# Side-chain swaps in a minibinder against a Rap1a domain protein

The target was the Rap1a immunity protein domain-containing protein from a Gammaproteobacteria bacterium.

Target sequence: MRTALLLISLFFWSVGVDAQERPQVWDYGVKECRSFLAAFDGWESGVESGIAEYLRYRGWLSGLVTGLSLATDMDVLQGVEPDGALRRIRIYCDERPDDDYFTAVMNLMKQLNPPEN

Starting binder sequence: DEELRRAKLRLGVAVAKQAEKDMEELEAGGVGDEERKLMEFTIFVARLFARSFARKNGYSSKEEFRELKRLMREAVAAQ

The predicted pose of the binder on its target:
């Protein structure tokens, strides 16, 4: 109990305190939604370069979800499969092509885990 | 064990209280767009952790889950 509380407190304290270094979004998370949409269209059309790029977006999502689910000890996608998640992210990105992919993923997770009443 | 259950509830409240304090700092301003995005994500994760922790420790009934939410709101209001 004390160990879990201390770890949680240290985590929040580190994020909210003077930053010698701050967490950053990496890799495919910083790409724009418009780049994701291009990969998604290429994947749907069966173009090899689009399929490869789509799988990189899916891999990034899966890695983030795995890490967050382990950290929170819950399935942050609430049972939605990765390809289904990417279809939902596509809908978000169609409306906001200038947002980054990380923001689209965060929006999906918020939708799947709404505030409790 | 009731003592263990109360200790776990207090942990969930502590996490929720810190998340709300971080939200107040975000709303106070002076935070760039990138920093704001990361702070919002951190607060979201913290809220998921608190929810998961409460549920795993016997707060599956609506009554007990509402009690946890009430305690979280009171902890925020007492800042």
């Amino acid at each position: 109990m004390r160990t879990a509380l201390l770890l949680i407190s240290l985590f929040f304290w580190s994020v909210g305190v003077d930053a010698q270094e701050r967490p950053q979004v990496w890799d495919y998370g910083v790409k724009e939604c418009r780049s994701f949409l291009a990969a998604f269209d290429g994947w749907e059309s069966g173009v090899e370069s689009g399929i490869a790029e789509y799988l990189r977006y899916r891999g990034w999502l899966s890695g983030l979800v795995t890490g967050l689910s382990l950290a929170t000890d819950m399935d942050v996608l609430q049972g939605v499969e990765p390809d289904g998640a990417l279809r939902r992210i596509r809908i978000y990105c169609d409306e906001r092509p200038d947002d980054d992919y990380f923001t689209a993923v965060m929006n999906l997770m918020k939708q799947l885990n709404p505030p409790e009443n | 064990d009731e003592e263990l259950r109360r200790a776990k509830l207090r942990l969930g409240v502590a996490v929720a209280k810190q998340a709300e304090k971080d939200m107040e700092e975000l709303e106070a301003g002076g935070v760039g767009d990138e920093e704001r995005k990361l702070m919002e994500f951190t607060i979201f994760v913290a809220r998921l952790f608190a929810r998961s922790f409460a549920r795993k420790n016997g707060y599956s009934s609506k009554e007990e889950f509402r009690e946890l939410k009430r305690l979280m709101r009171e902890a925020v209001a007492a800042q």

Every structure described here, and every gain, loss or neutral effect, was estimated by computation rather than measured.

## The binder's helices

Lysine in place of Ala14, in the binder's first helix, was predicted to be unfavorable against the target. Neither the starting design nor this mutant could be placed reliably on the target, so there were no contacts to explain the result. The starting design remained the current lead.

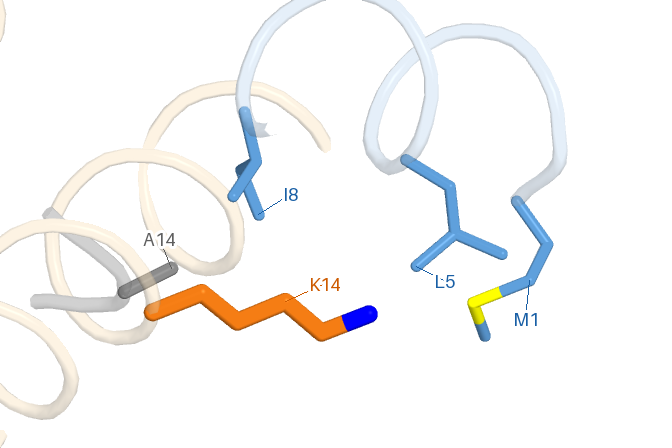
Lysine in place of binder Ala14 near target Met1, Leu5 and Ile8, with the old side chain in gray, the new one in orange and target residues in blue. Throughout, dashed lines are the polar contacts of just the one model drawn; the discussion ignores those that don't recur across predictions.

Tyrosine in place of Phe41, in the second helix, seemed unfavorable to predicted binding when put into the current lead. The swap added a polar hydroxyl to the aromatic ring, but the binder's position was again too uncertain to say what that group met. It was not kept.

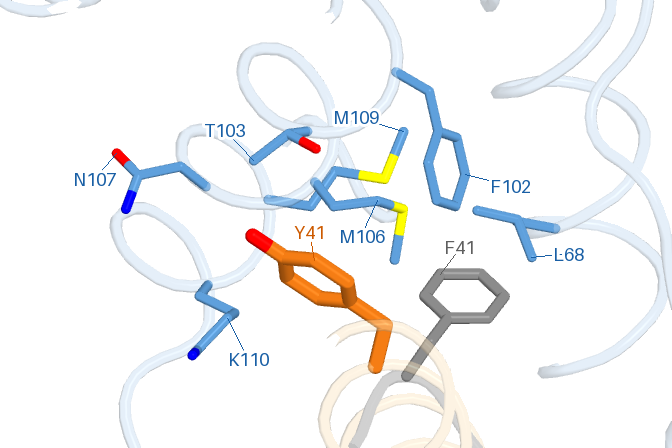
Tyrosine in place of binder Phe41, with target Leu68, Phe102, Thr103, Met106, Asn107, Met109 and Lys110.

The next mutant combined glutamate in place of Lys21, valine in place of Leu38 and alanine in place of Val76, one in each helix, and was flagged for a possible gain in predicted affinity. The binder now took up a defined position, with Val38 against target Pro23, while Glu21 and Ala76 made no lasting contact. A compact nonpolar side chain is a reasonable partner for a proline ring, but the swaps were never tested apart, so none could be given the credit. All three were carried forward in the current lead.

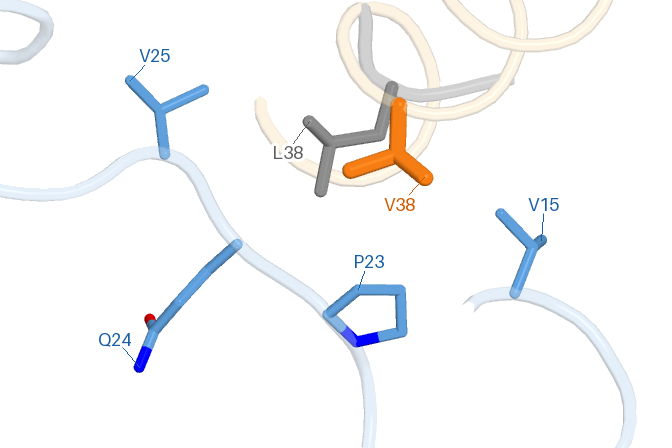
Valine in place of binder Leu38, with target Val15, Pro23, Gln24 and Val25.

## The middle of the second helix

According to the model, glutamate in place of Met39 probably lowered affinity for the target. Binder Met39 had no steady partner on the target, yet the mutant no longer docked in a dependable way. The loss of a direct contact could not account for this, and the methionine stayed.

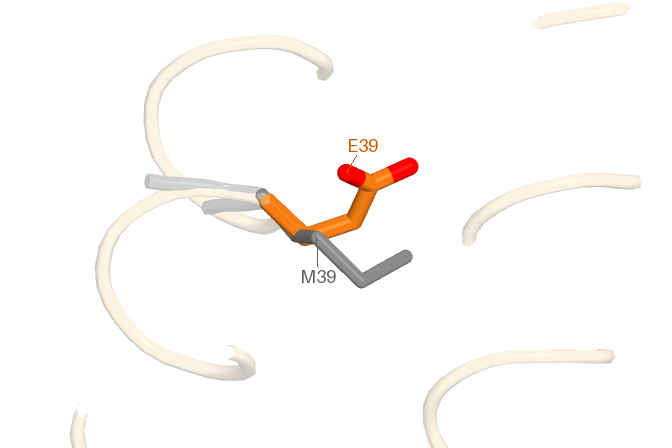
Glutamate in place of binder Met39, with no target residue close enough to be drawn.

Glutamine in place of Phe44 was computed to be strongly unfavorable. The binder's phenylalanine had lain against target Met106, Met109, Lys110 and Asn113, where methionine side chains and the hydrocarbon stem of a lysine offer a largely nonpolar surface. With glutamine, no reliable complex formed in the model. A smaller, polar amide was presumably a poor substitute for a broad ring on that surface, and the swap was dropped.

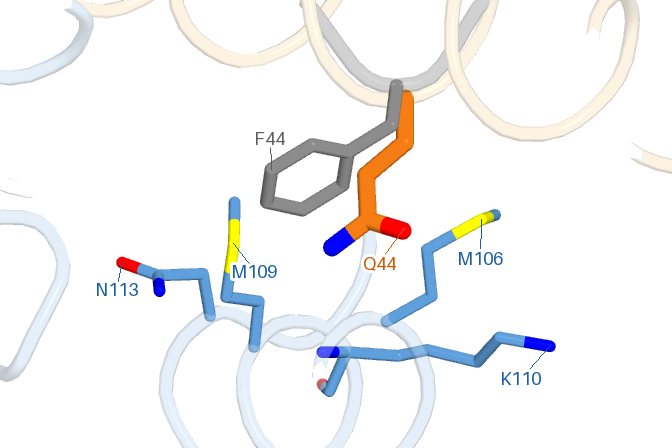
Glutamine in place of binder Phe44, with target Met106, Met109, Lys110 and Asn113.

Leucine in place of Phe41, methionine in place of Phe44 and glutamine in place of Arg51, introduced together, appeared unfavorable to modelled binding. In the current lead, Phe41 sat among target Leu64, Leu68, Phe102 and Met106, next to the patch covered by Phe44. Binder Arg51 rested on target Met74 and hydrogen-bonded to the backbone of target Pro114. The mutant's placement became uncertain. It had lost both rings and a positive charge while staying nonpolar at 41 and 44, and the penalty could not be assigned to any one change. None was retained.

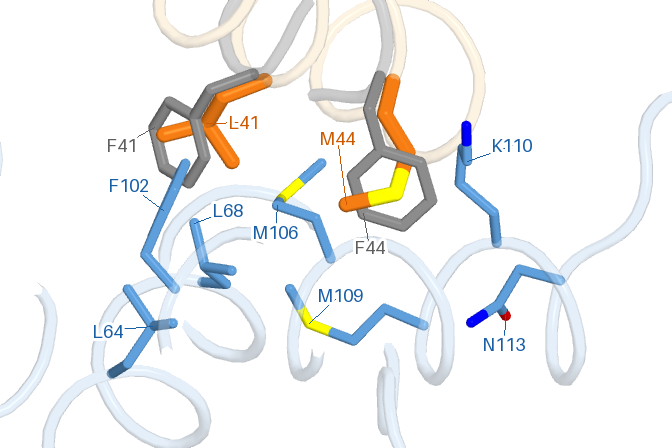
Methionine in place of binder Phe44 and leucine in place of binder Phe41, with target Leu64, Leu68, Phe102, Met106, Met109, Lys110 and Asn113.

## A binder loop and the target's Leu70 to Met74 stretch

Leucine in place of Glu63, in the loop after the binder's second helix, was flagged for a possible large gain in predicted affinity. Neither side chain held a contact with the target, but the binder shifted as a whole. Binder Lys8 gained a hydrogen bond to the backbone of target Leu70 and a salt bridge with target Asp73, and binder Phe49 came to rest on target Ala71. In exchange, binder Glu35 lost its salt bridge with target Arg22, and binder Leu48 left target Val76.

The benefit was therefore probably indirect, perhaps arising from how the loop settled against the rest of the binder, although the contacts did not show why the shift occurred. This mutant became the current lead.

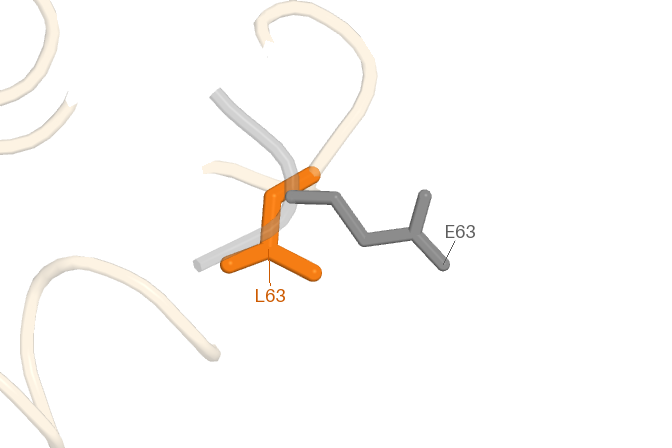
Leucine in place of binder Glu63, with the old binder overlaid on the new pose and no target residue near enough to be drawn.

In the model, tyrosine in place of Lys8 probably lowered affinity for the target by a wide margin. From the first helix, the lysine had reached the backbone of target Leu70 and paired with the carboxylate of target Asp73. Tyrosine, uncharged and less flexible, kept no stable contact. Binder Arg55 picked up a hydrogen bond to the backbone of target Asp73, which evidently did not compensate, and the swap was discarded.

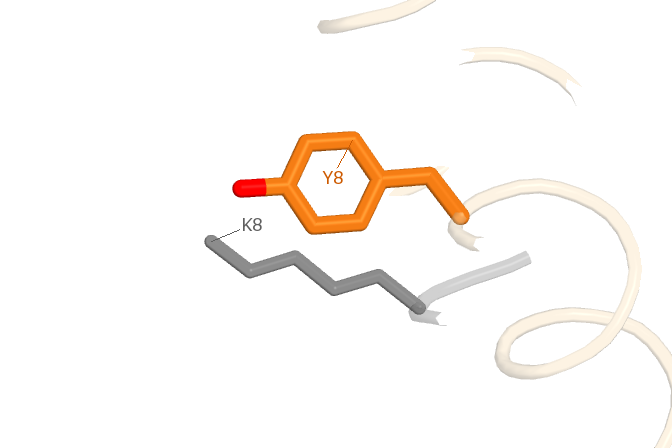
Tyrosine in place of binder Lys8, with the old binder overlaid on the new pose and no target residue within drawing range.

Isoleucine in place of Lys8 was predicted to be strongly unfavorable against the target. The short, branched side chain only grazed target Ala71, and it could supply neither the hydrogen bond nor the salt bridge. The two mutants together suggested that this site called for a long side chain with a positive tip that could donate hydrogen bonds. Lys8 was kept.

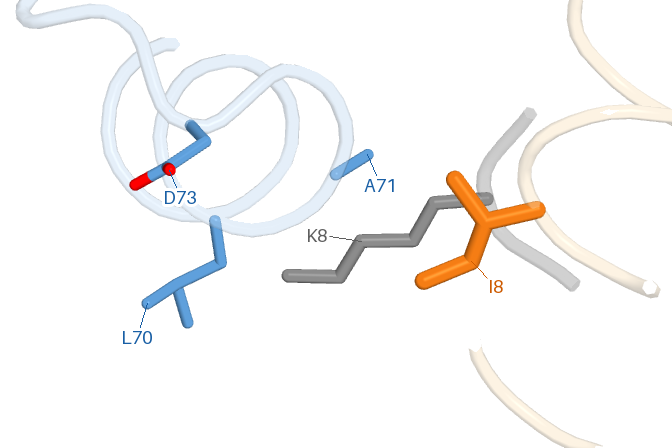
Isoleucine in place of binder Lys8, with target Leu70, Ala71 and Asp73.

Methionine in place of Ser52, in the second helix, seemed unfavorable to computed binding. The serine had hydrogen-bonded to the backbone of target Thr72 while lying against target Met74. Methionine touched target Thr72 and Asp73 without that bond, and binder Lys8 gained a contact with target Ala71. The likely reading was that a small hydroxyl served this stretch of backbone better than extra nonpolar bulk did. The current lead was unchanged.

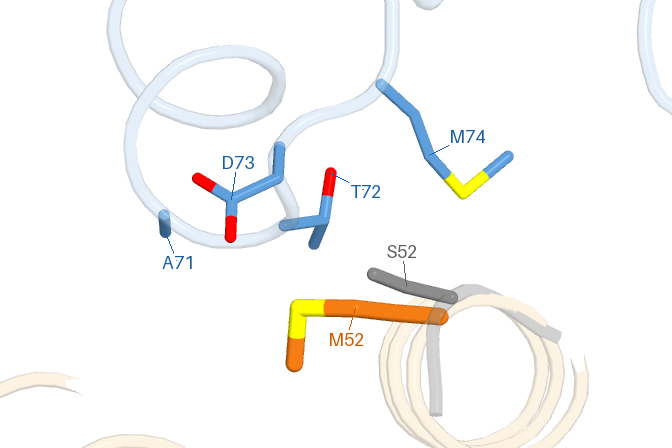
Methionine in place of binder Ser52, with target Ala71, Thr72, Asp73 and Met74.

## The patch around target Phe102

Lysine in place of Phe41 was flagged for a possible large loss of predicted affinity. In the current lead, the binder's ring nestled against target Leu68, Phe102 and Met106, all of them hydrophobic. The mutant could not be docked with any certainty. Burying a charged amine among such residues is costly, which probably added to the penalty for removing the ring, and the swap was rejected.

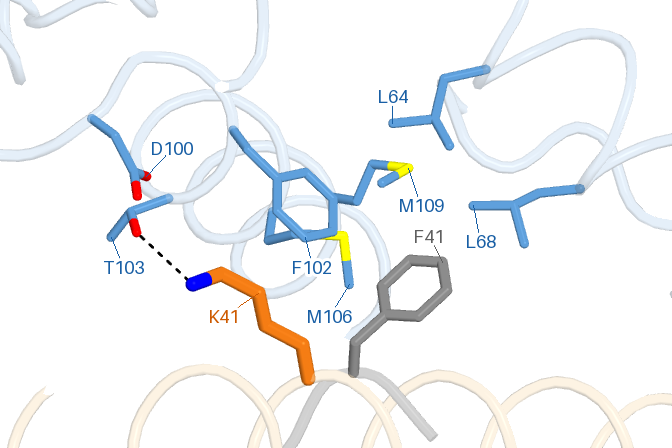
Lysine in place of binder Phe41, with target Leu64, Leu68, Asp100, Phe102, Thr103, Met106 and Met109.

By the model's estimate, methionine in place of Phe41 probably lowered affinity for the target. Methionine preserved the contacts with target Leu68, Phe102 and Met106 and also reached target Leu64, while binder Val38 met target Pro23. Touching more residues was thus not enough. A flat, rigid ring may have filled the patch better than a flexible chain, and the earlier tyrosine result hinted that the ring was best left without a polar group. Phe41 remained.

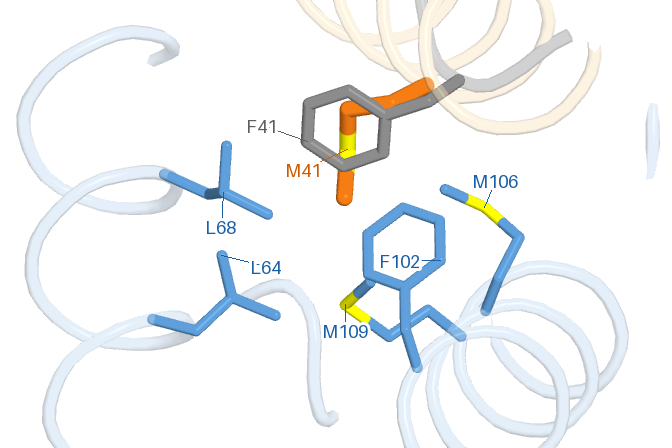
Methionine in place of binder Phe41, with target Leu64, Leu68, Phe102, Met106 and Met109.

## The target's C-terminal side

Lysine in place of Arg51 was predicted to be favorable against the target. In the current lead, the binder's arginine touched only target Met74. Lysine kept that contact and the positive charge, and added a hydrogen bond to the backbone of target Pro114. Arginine had made such a bond before the binder shifted, so the slimmer lysine may simply have reached it more easily in the new arrangement. The swap was carried forward in the current lead.

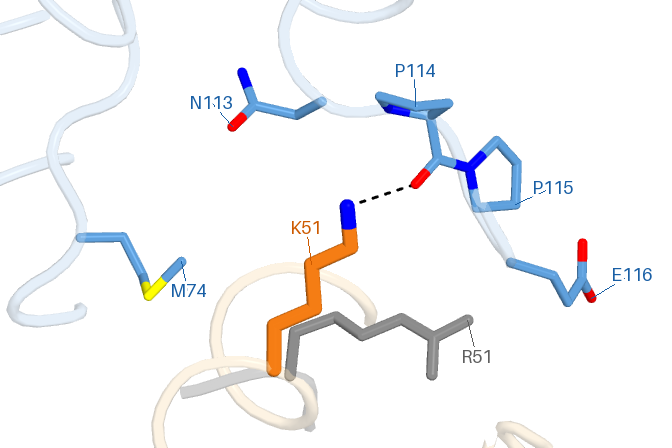
Lysine in place of binder Arg51, with target Met74, Asn113, Pro114, Pro115 and Glu116.

Glycine in place of Phe49, leucine in place of Arg55 and lysine in place of Ser61 together appeared highly unfavorable to predicted binding. Binder Phe49 had covered target Ala71 and Thr72, whereas Arg55 only brushed target Met74 and the loop residue Ser61 only brushed target Glu116. The mutant had no trustworthy placement. Glycine removes a side chain entirely and tends to destabilize helices, making position 49 a plausible cause, but no mutant isolated it. All three swaps were dropped.

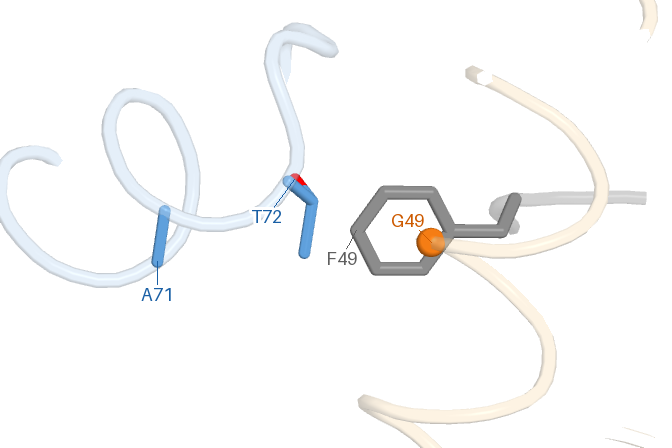
Glycine in place of binder Phe49, with target Ala71 and Thr72.

## The start of the second helix and the loop before it

Valine in place of Thr42 was flagged for a possible steep fall in modelled affinity. The swap exchanged a hydroxyl for a methyl group, and neither residue steadily touched the target. Elsewhere, however, binder Lys8 lost its bonds to target Leu70 and Asp73, and binder Phe41 lost contact with target Met106. A new salt bridge between binder Lys51 and target Glu116 did not offset this. The threonine may have helped position the binder's helices, although the contacts did not reveal how, and it was retained.

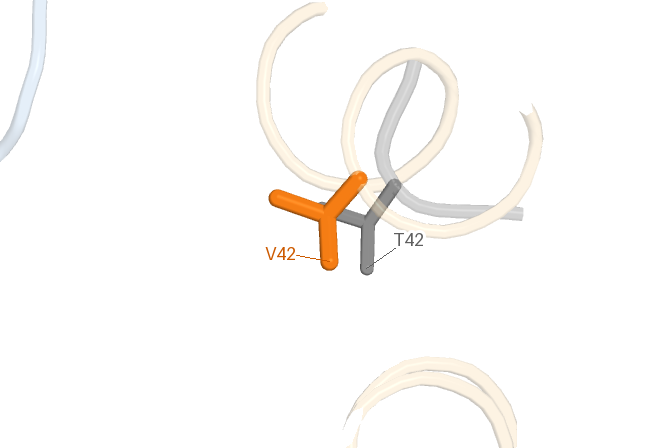
Valine in place of binder Thr42, with no target residue close enough to be shown.

According to the model, alanine in place of Val31 probably left affinity for the target about the same. This position lay in the loop between the binder's first two helices, and neither side chain engaged the target, consistent with a tolerant site. The current lead stood.

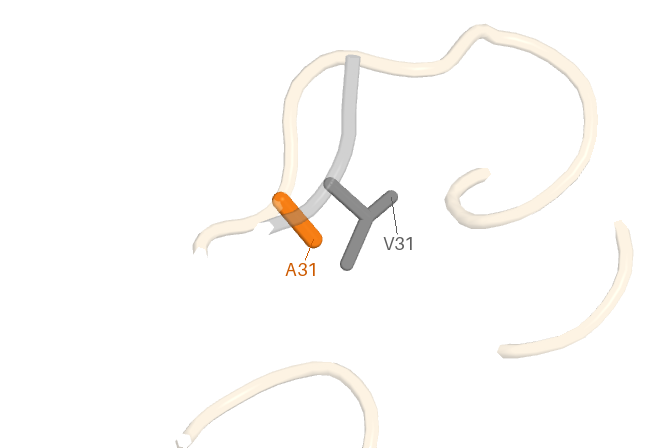
Alanine in place of binder Val31, with no target residue in drawing range.

Glutamate in place of Met39, now tried in the current lead, was computed to have essentially no effect. The methionine had no regular partner, and the glutamate made only glancing contact with target Arg22, with no salt bridge. The same swap had been unfavorable earlier, so its effect seemed to depend on the rest of the design. It was not adopted.

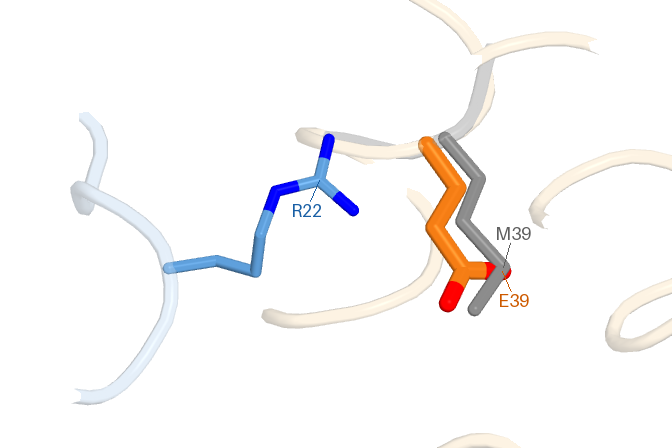
Glutamate in place of binder Met39, with target Arg22.

Aspartate in place of Gly30 seemed inconsequential for predicted binding. The loop position stayed clear of the target with either residue. Salt bridges appeared elsewhere, from binder Asp22 to target Arg22 and from binder Glu40 to target Lys110, but brought no clear gain, possibly because water competes well for exposed charges. The swap was not carried forward.

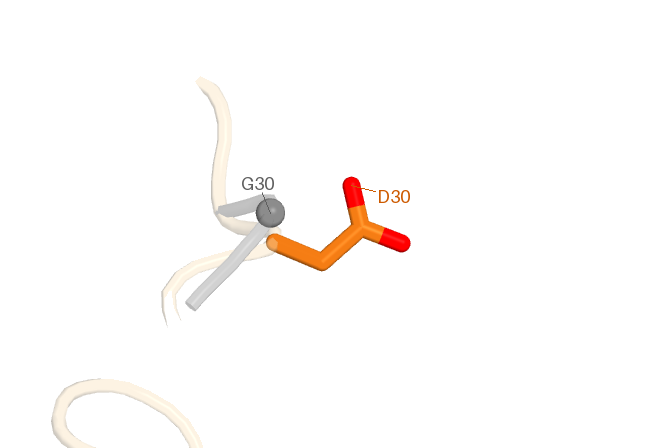
Aspartate in place of binder Gly30, with no target residue near enough to be shown.

## The final design and the target's preferences

The best design overall carried glutamate in place of Lys21, valine in place of Leu38, lysine in place of Arg51, leucine in place of Glu63 and alanine in place of Val76. It was predicted to bind far better than the starting design, and its interface was modelled with confidence.

Final binder sequence: DEELRRAKLRLGVAVAKQAEEDMEELEAGGVGDEERKVMEFTIFVARLFAKSFARKNGYSSKLEFRELKRLMREAAAAQ

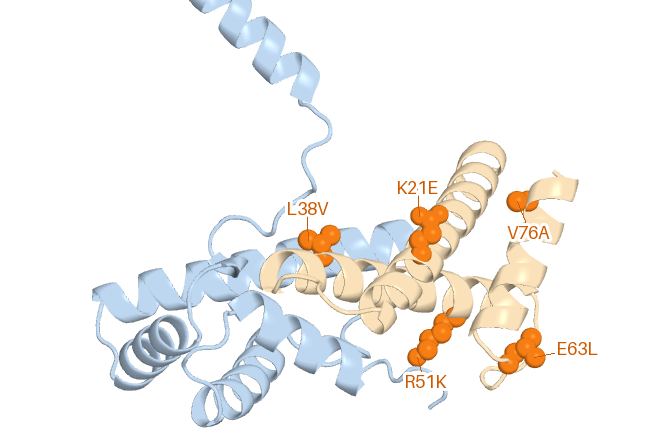
The whole final complex, with the target in pale blue, the binder in pale orange and the side chains that differ from the start as orange spheres.

The predictions favored a nonpolar face on the binder's second helix, centered on two phenylalanines. Phe41 lay among target Leu64, Leu68, Phe102 and Met106, and Phe44 covered target Met106, Met109, Lys110 and Asn113. Binder Val38, Val45, Leu48 and Phe49 extended this face over target Pro23, Leu68, Ala71 and Thr72, although none was tested alone.

Around that face, the predictions favored polar side chains with specific partners: lysine at binder position 8 for target Asp73 and the Leu70 backbone, a small hydroxyl at 52 for the Thr72 backbone, and lysine at 51 for the Pro114 backbone. The final model also paired binder Glu35, Lys37 and Lys56 with target Arg22, Asp100 and Asp73, respectively, and left binder Glu34 near the like charge of target Asp100. None of those binder positions was varied.

Away from direct contact, the predictions favored leucine at 63 and threonine at 42, while the swaps at 30 and 31 mattered little. They argued against polar, charged or flexible replacements for the central rings, uncharged residues at position 8, and nonpolar bulk at position 52.